# Side chain by side chain: a minibinder for a HEAT repeat protein

Our target is a HEAT repeat domain-containing protein from Bacteroidota.

Target sequence: MKQKIYLSLTDNDIKALKAFVETKGSDDLKSLLKLQIEKEDQDSYIRHNAYLALSDMSGFKTEDFNDNSHLTYDLGLRLYHKRALKNYFQKIVNDLKSEKLITVKECENLEKVKDCLELIKSKL

Starting minibinder: MSPEEEAELSRRESEEYVDEIERGARRRLARARSRESRREIREEAERRVAAARKVAAMVVHIILN

The predicted pose of the binder on its target:
């Protein structure tokens, strides 16, 4: 029987759990934990840098918008801003060791901040 | 259209956008009721104008090079 457990873990908790699994865990458990931590690290990197890019382009502070903010209606981004996002987001993808390409058309179709995060994640 | 003409169109679009930001800021200032609110409105508008000009310069550079 599998159980669902939901934990809010600090960076220190994650470090301790990683160390425990490496000394006491099975190879399968070590692989699963490593993959989950890498996903969380990737998500944090994507979120941090996507918010900085949107802040840099729009002039709004990162604390002034959220995942549900609309790029056009809330951040004021025009089509030419969205086209320029390709370069910012491609850098994030490249930083995470992926060669997949973000296209200008994909950026033009972005509507909300969360769509930016999902587009970047889809290229990993 | 030539790259020079394209760049000029881009500059004009950016100027229109900056004018929009400044007009919006003036309307918000007319309704503001505190010194702190007015300062925040001005600072936000200044950041948005600076960002718009930075992006406009980047786009013009790409068009001409």
């Amino acid at each position: 029987m599998k159980q669902k457990i939901y934990l809010s873990l600090t960076d220190n908790d994650i470090k301790a759990l990683k160390a425990f699994v490496e000394t006491k865990g099975s190879d399968d458990l070590k692989s699963l934990l490593k993959l989950q931590i890498e996903k969380e690290d990737q998500d944090s990197y994507i979120r941090h840098n996507a918010y900085l890019a949107l802040s840099d382009m729009s002039g709004f502070k990162t604390e002034d918008f959220n995942d549900n903010s609309h790029l056009t209606y809330d951040l004021g981004l025009r089509l030419y801003h969205k086209r320029a996002l390709k370069n910012y987001f491609q850098k994030i993808v490249n930083d995470l060791k992926s060669e997949k390409l973000i296209t200008v058309k994909e950026c033009e179709n972005l509507e909300k901040v969360k769509d930016c995060l999902e587009l970047i994640k889809s290229k990993l | 259209m030539s790259p020079e003409e394209e760049a000029e169109l881009s500059r004009r679009e950016s100027e229109e956008y900056v004018d929009e930001i400044e007009r919006g800021a003036r309307r918000r200032l007319a309704r503001a009721r505190s010194r702190e609110s007015r300062r925040e409105i001005r600072e936000e508008a200044e950041r948005r104008v600076a960002a718009a000009r930075k992006v406009a310069a980047m786009v013009v550079h790409i068009i001409l090079n």

Every structure and every effect on binding here comes from computation, not experiment.

## Around target Tyr80 and Arg78

We begin with Ser14Gln and Ile62Glu. Ser14, on the binder's first helix, grazes target Tyr80; Ile62, on the second, has no steady partner. Once both are introduced, the design is predicted to bind far more tightly, and we keep them. Gln14 rests against Tyr80, while Glu62 just reaches target Asn87. Glutamine's longer reach may help, but we cannot divide the credit.

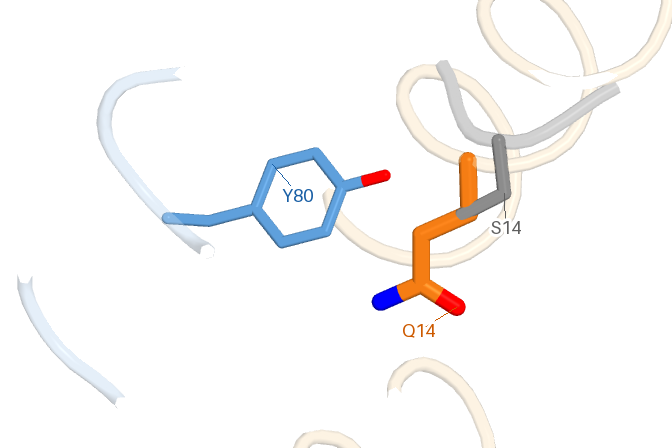
Ser14Gln beside target Tyr80, with the old side chain gray, the new one orange and the target blue. These views use one predicted model apiece and draw its polar contacts as dashes; the description keeps to bonds found in a majority of the models.

Next come Tyr17Glu and Arg47Asp. Binder Tyr17 hydrogen-bonds to the target's Gly76 backbone and lies against its Arg78 and His81; binder Arg47 meets target Lys61. This variant may well bind far less tightly than the best design so far, the calculation says. No reliable complex emerges, so we cannot tell which mutation is responsible.

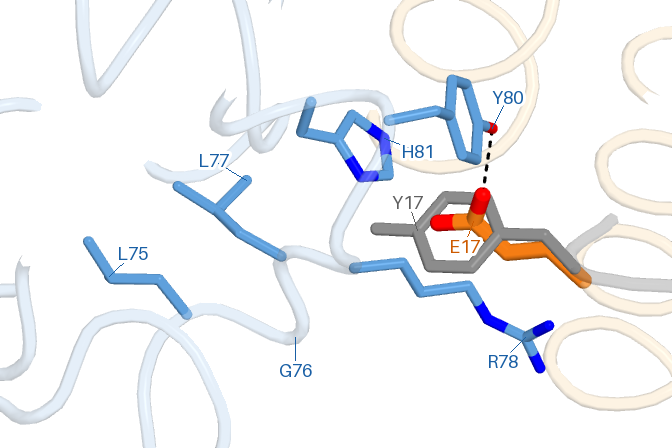
Tyr17Glu among target Gly76, Arg78 and His81.

Now take Glu13Leu with Ala51Ile. Binder Glu13 leans on target Tyr80, and binder Ala51 skims the target from Asp56 to Gly59. Relative to the best design so far, the pair seems to strongly disfavor complex formation in the model. The binder's placement becomes uncertain; perhaps isoleucine needs more room than alanine leaves.

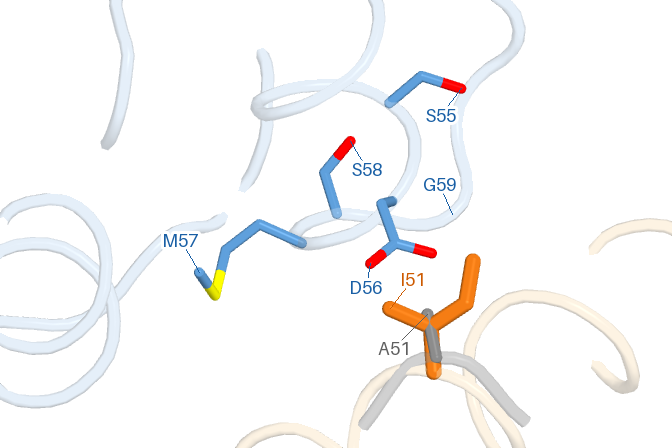
Ala51Ile, overlaid on the earlier design's pose, beside target Ser55 through Gly59.

What about Glu13Ser alone, shortening that same neighbor of target Tyr80? With it, the design becomes a weaker predicted binder. Serine holds no steady contact, and binder Met58 leaves target Tyr88, although binder Val55 gains Tyr80. Position 13 probably needs length to reach the ring.

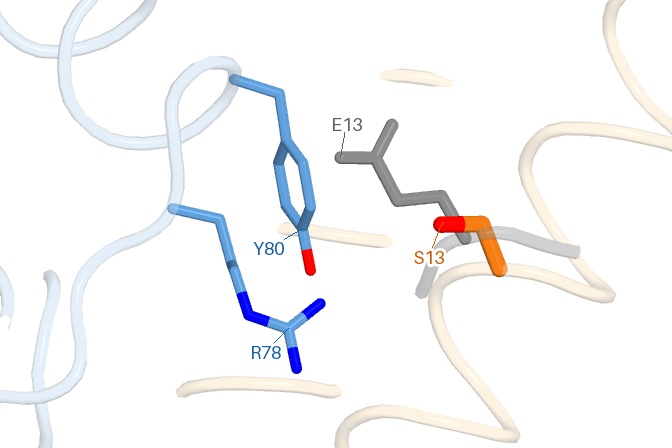
Glu13Ser near target Arg78 and Tyr80.

## The target's Phe60 and Gly76 loops

Gln14Val and Ala51Val change a binder residue resting on target Tyr80 and the alanine skimming target Asp56 to Gly59. This variant is expected to bind much less tightly than the best design so far. It finds no dependable placement. Both branched replacements for Ala51 may crowd the target, though neither comes alone.

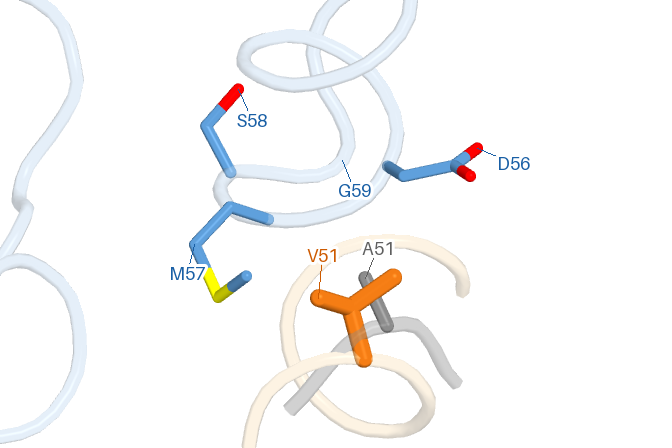
Ala51Val facing target Asp56 through Gly59.

Gln14Ser restores the serine beside target Tyr80, while Glu44Gln neutralizes a second-helix residue lying on target Phe60. Against the best design so far, these mutations seem to disfavor the modelled complex. Gln44 still meets Phe60, but Ser14 only brushes Tyr80. That thinner packing could explain the loss, as could the missing charge.

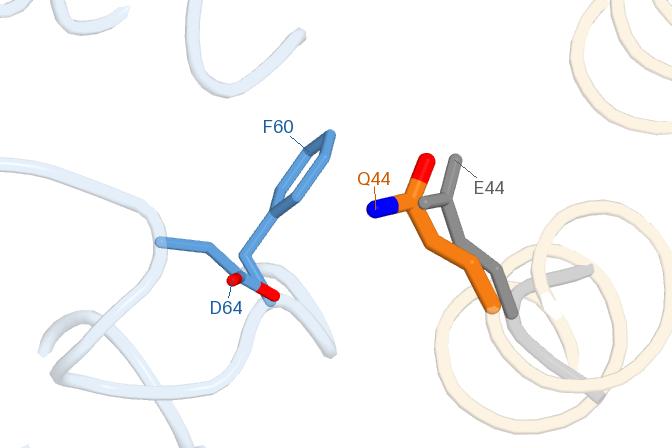
Glu44Gln with target Phe60 and Asp64.

Tyr17Phe removes just the hydroxyl from the binder's ring beside target Gly76, Arg78 and His81. Once it is introduced, predicted binding becomes far weaker. The ring keeps those neighbors but loses its hydrogen bond, while binder Arg47 gains one to the target's Gly59 backbone. Perhaps a large ring sits poorly here without an anchor, though the contacts hardly explain so large a drop.

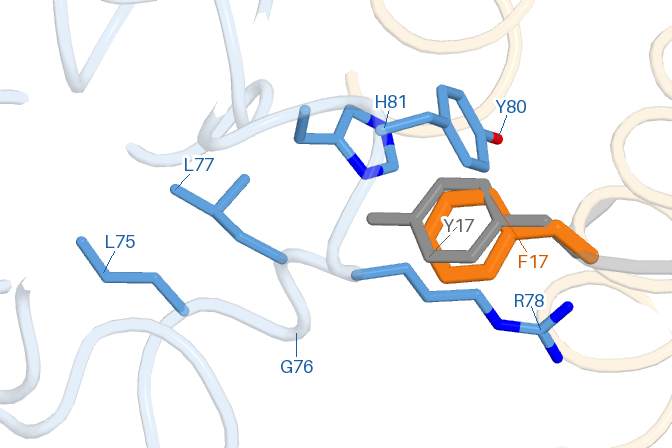
Tyr17Phe beside target Gly76, Arg78 and His81.

Consider Glu16Arg with Arg48Phe. Binder Glu16 lightly touches target Arg78, and binder Arg48 lies along target Gly59 and Phe60. By the prediction, this variant may well bind far more loosely than the best design so far. We get no trustworthy arrangement. Repulsion from Arg78 and a rigid ring against the loop are both plausible causes.

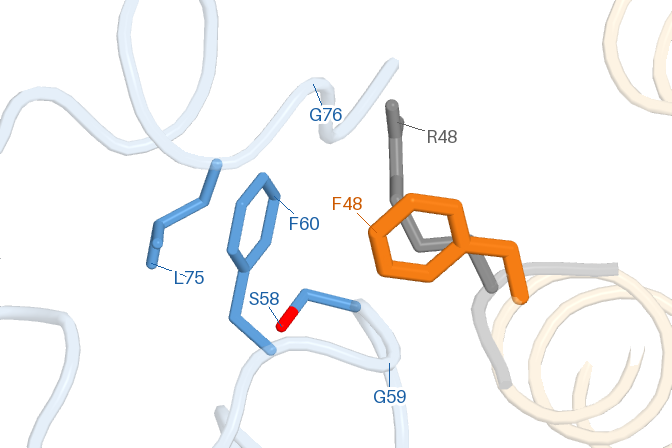
Arg48Phe near target Gly59, Phe60 and Gly76.

Tyr17Lys and Arg48Ser replace the binder's ring at target Gly76 and its arginine along target Gly59 and Phe60. Compared with the best design so far, they appear to work heavily against the computed complex. The model cannot place the binder with confidence. Lysine may repel target Arg78, and serine may be too short to cover the loop.

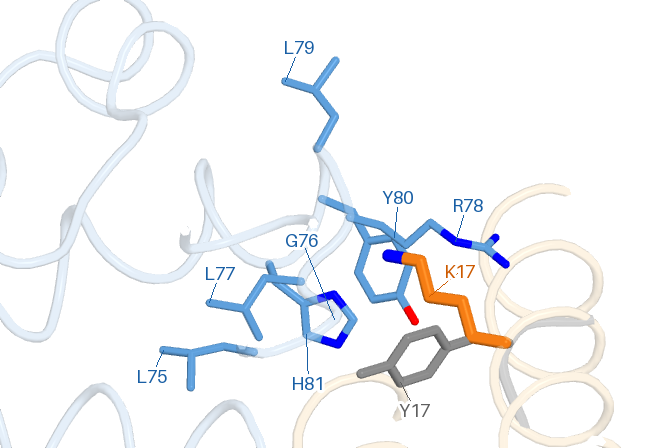
Tyr17Lys, overlaid on the earlier design's pose, with target Leu75 through His81.

Next we have Arg47Thr and Val59Trp, both on the binder's second helix. Arg47 touches target Lys61 despite their like charges; Val59 grazes target Tyr80 and Ala84. With both mutations, the design becomes a much weaker predicted binder. Its position is unresolved, possibly because tryptophan is too bulky or threonine too short.

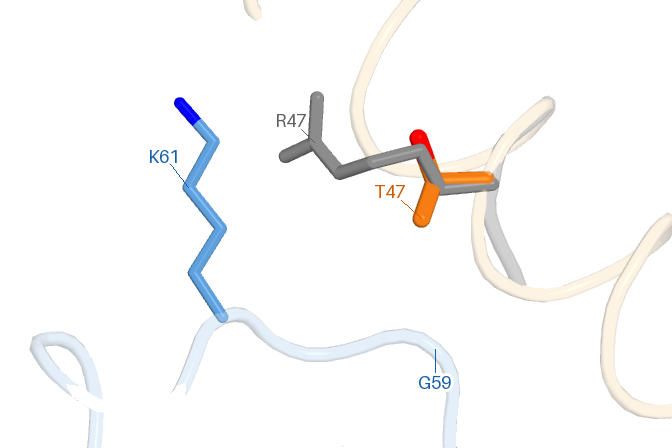
Arg47Thr, overlaid on the earlier design's pose, near target Gly59 and Lys61.

Glu44Ile and Arg48Lys alter the binder residues lying against target Phe60. This variant is computed to bind far less tightly than the best design so far, and yields no convincing complex. Keeping a positive charge at position 48 is apparently not enough, at least alongside Ile44.

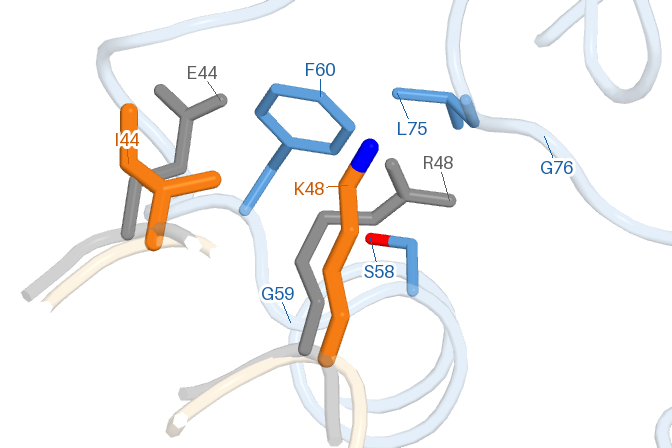
Arg48Lys and Glu44Ile around target Gly59 and Phe60.

## Along the binder's first helix

Ser2Thr sits in the binder's opening loop and Leu9Glu in its first helix; neither original residue steadily touches the target. Relative to the best design so far, the pair seems to leave predicted complex formation unaffected, and is not kept. Binder Val55 picks up target Tyr80, but neither new side chain finds a partner, which probably explains the indifference.

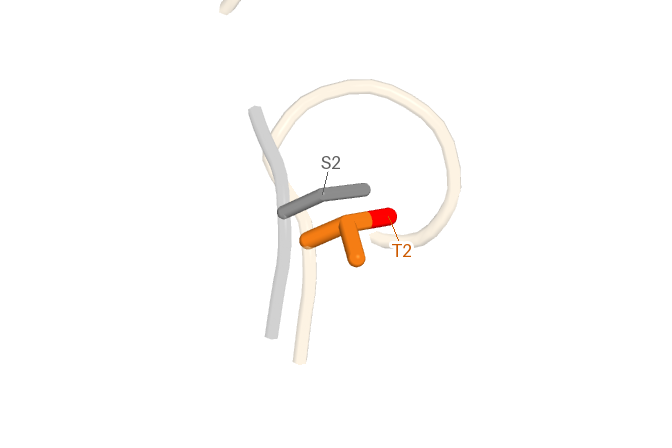
Ser2Thr, with no target residue close enough to draw.

Tyr17Leu puts an aliphatic side chain where the binder's ring meets target Gly76, Arg78 and His81. Once it is introduced, the design becomes a tighter predicted binder, and we carry it forward. Leucine retains only the packing against Arg78. Elsewhere, binder Glu6 forms a salt bridge with target Arg83, while binder Glu13 and Arg47 hydrogen-bond to the target backbone at Tyr80 and Gly59, respectively. So the Gly76 hydrogen bond is dispensable; leucine may let the helices settle in a way phenylalanine does not.

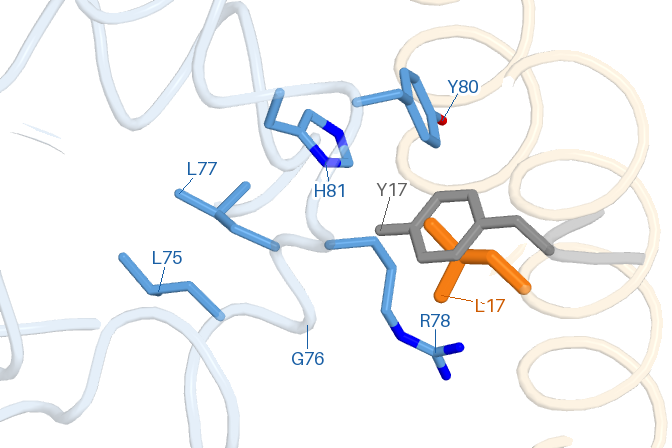
Tyr17Leu beside target Gly76, Arg78 and His81.

From there come Glu13Asp and Leu17His, at the binder residues touching target Tyr80 and Arg78, respectively. This variant may well bind far less tightly than the best design so far, according to the model. Yet Asp13 and binder Glu16 form salt bridges with Arg78, and His17 hydrogen-bonds to target Gly76 and Tyr80. Binder Ala52 loses its backbone hydrogen bond to Tyr80. Perhaps the new polar contacts fail to repay the cost of shedding water.

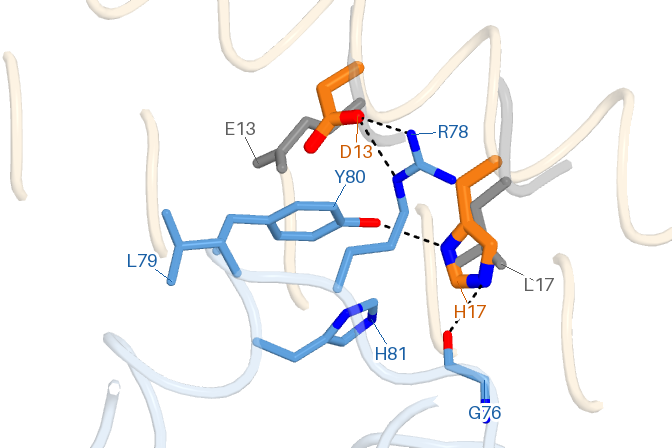
Leu17His and Glu13Asp with target Gly76, Arg78 and Tyr80.

## From target Asp56 to Tyr80

Take Arg48Glu with Ala52Gln. Binder Arg48 covers target Gly59 and Phe60, and the Ala52 backbone bonds to target Tyr80. Relative to the best design so far, the pair seems to sharply disfavor the predicted complex. No clear binding geometry remains. Every variant replacing Arg48 has fared badly, suggesting that arginine suits this loop, although each carries a second mutation.

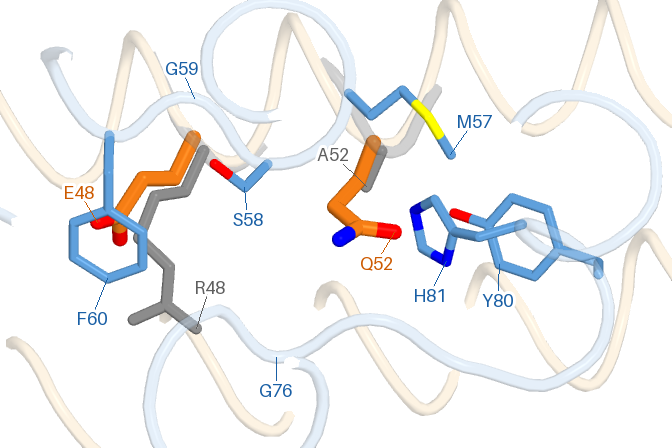
Arg48Glu and Ala52Gln, overlaid on the earlier design's pose, near target Gly59, Phe60 and Tyr80.

Now consider Ser10Val and Lys54Arg. Binder Ser10 brushes target Tyr80, and binder Lys54 forms a salt bridge with target Asp56. With both introduced, predicted binding becomes tighter, and we keep the pair. Val10 nestles against Tyr80, as does binder Val59, while Arg54 keeps the bridge and adds a hydrogen bond to the Asp56 backbone. Binder Glu16 also pairs with target Arg78. These gains plausibly outweigh the binder's losses: the Glu6 salt bridge, the Glu13 hydrogen bond and the Gln14 packing.

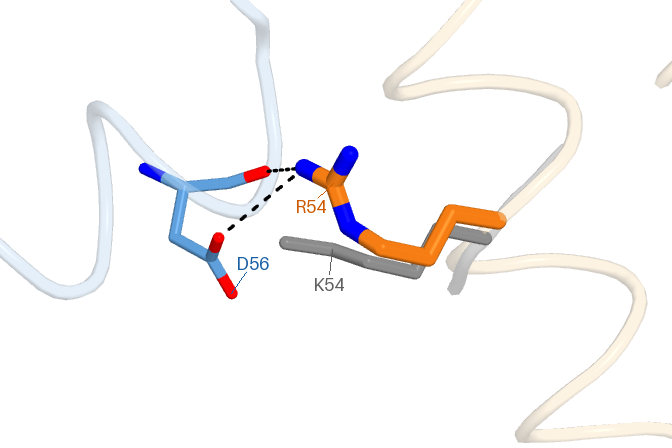
Lys54Arg beside target Asp56.

Glu20Asp shortens a binder residue salt-bridged to target Arg78, and Val55Arg replaces one tucked against target Met57, Tyr80 and His81. This variant is expected to bind much less tightly than the best design so far. The binder has no reliable position; arginine may not fit that largely nonpolar patch, and aspartate may fall short of Arg78.

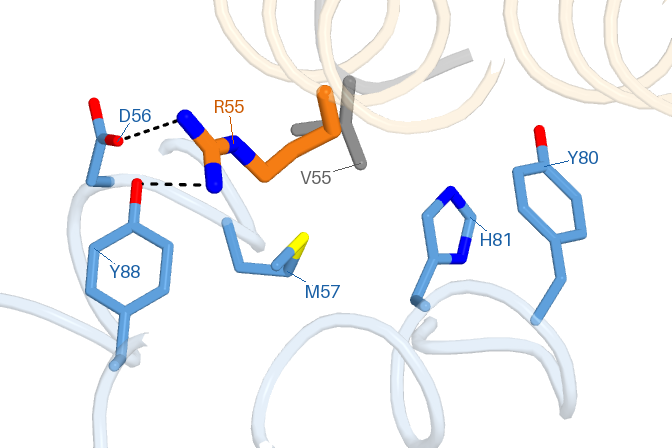
Val55Arg among target Met57, Tyr80 and His81.

Ala51Tyr and Ala56Met enlarge two binder alanines, the first skimming target Asp56 to Gly59, the second touching target Tyr80. Against the best design so far, they seem to strongly disfavor the modelled complex. Tyr51 presses on Asp56 and Gly59, and Met56 stays on Tyr80. The contacts do not explain the loss, though extra bulk may hinder a close fit.

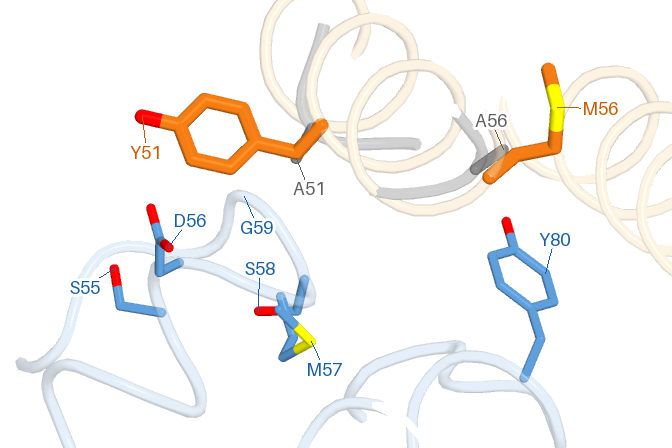
Ala51Tyr and Ala56Met with target Asp56, Gly59 and Tyr80.

## The whole interface

The best design in this series carries Ser10Val, Ser14Gln, Tyr17Leu, Lys54Arg and Ile62Glu. Its interface is confidently modelled, and it is predicted to bind far better than the start.

Final sequence: MSPEEEAELVRREQEELVDEIERGARRRLARARSRESRREIREEAERRVAAARRVAAMVVHEILN

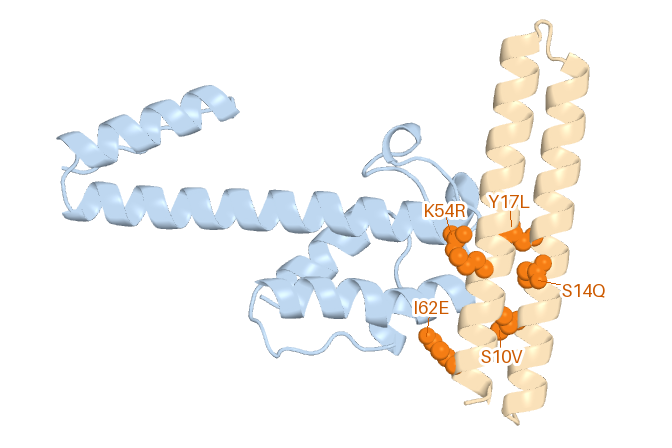
The final complex, with the target pale blue, the binder pale orange and side chains that differ from the start as orange spheres.

So what does this target want? The predictions favor surrounding its Tyr80 with compact nonpolar side chains, the binder's Val10, Val55, Ala56 and Val59, plus the longer Glu13. They favor glutamates at binder positions 16 and 20 facing target Arg78, and arginine at 54 facing target Asp56. Along the target's loop from Gly59 to Lys61, they favor retaining binder Glu44, Arg47 and Arg48. At binder position 17, leucine ranks above tyrosine, although it holds no steady contact in the final complex.

In the binder, the predictions argue against Phe17 and Ser13. More tentatively, because these mutations come in pairs, they argue against charge at 17 or 55 and bulk at 51, 52, 56 or 59. Throughout, a close fit seems to matter more than simply adding contacts.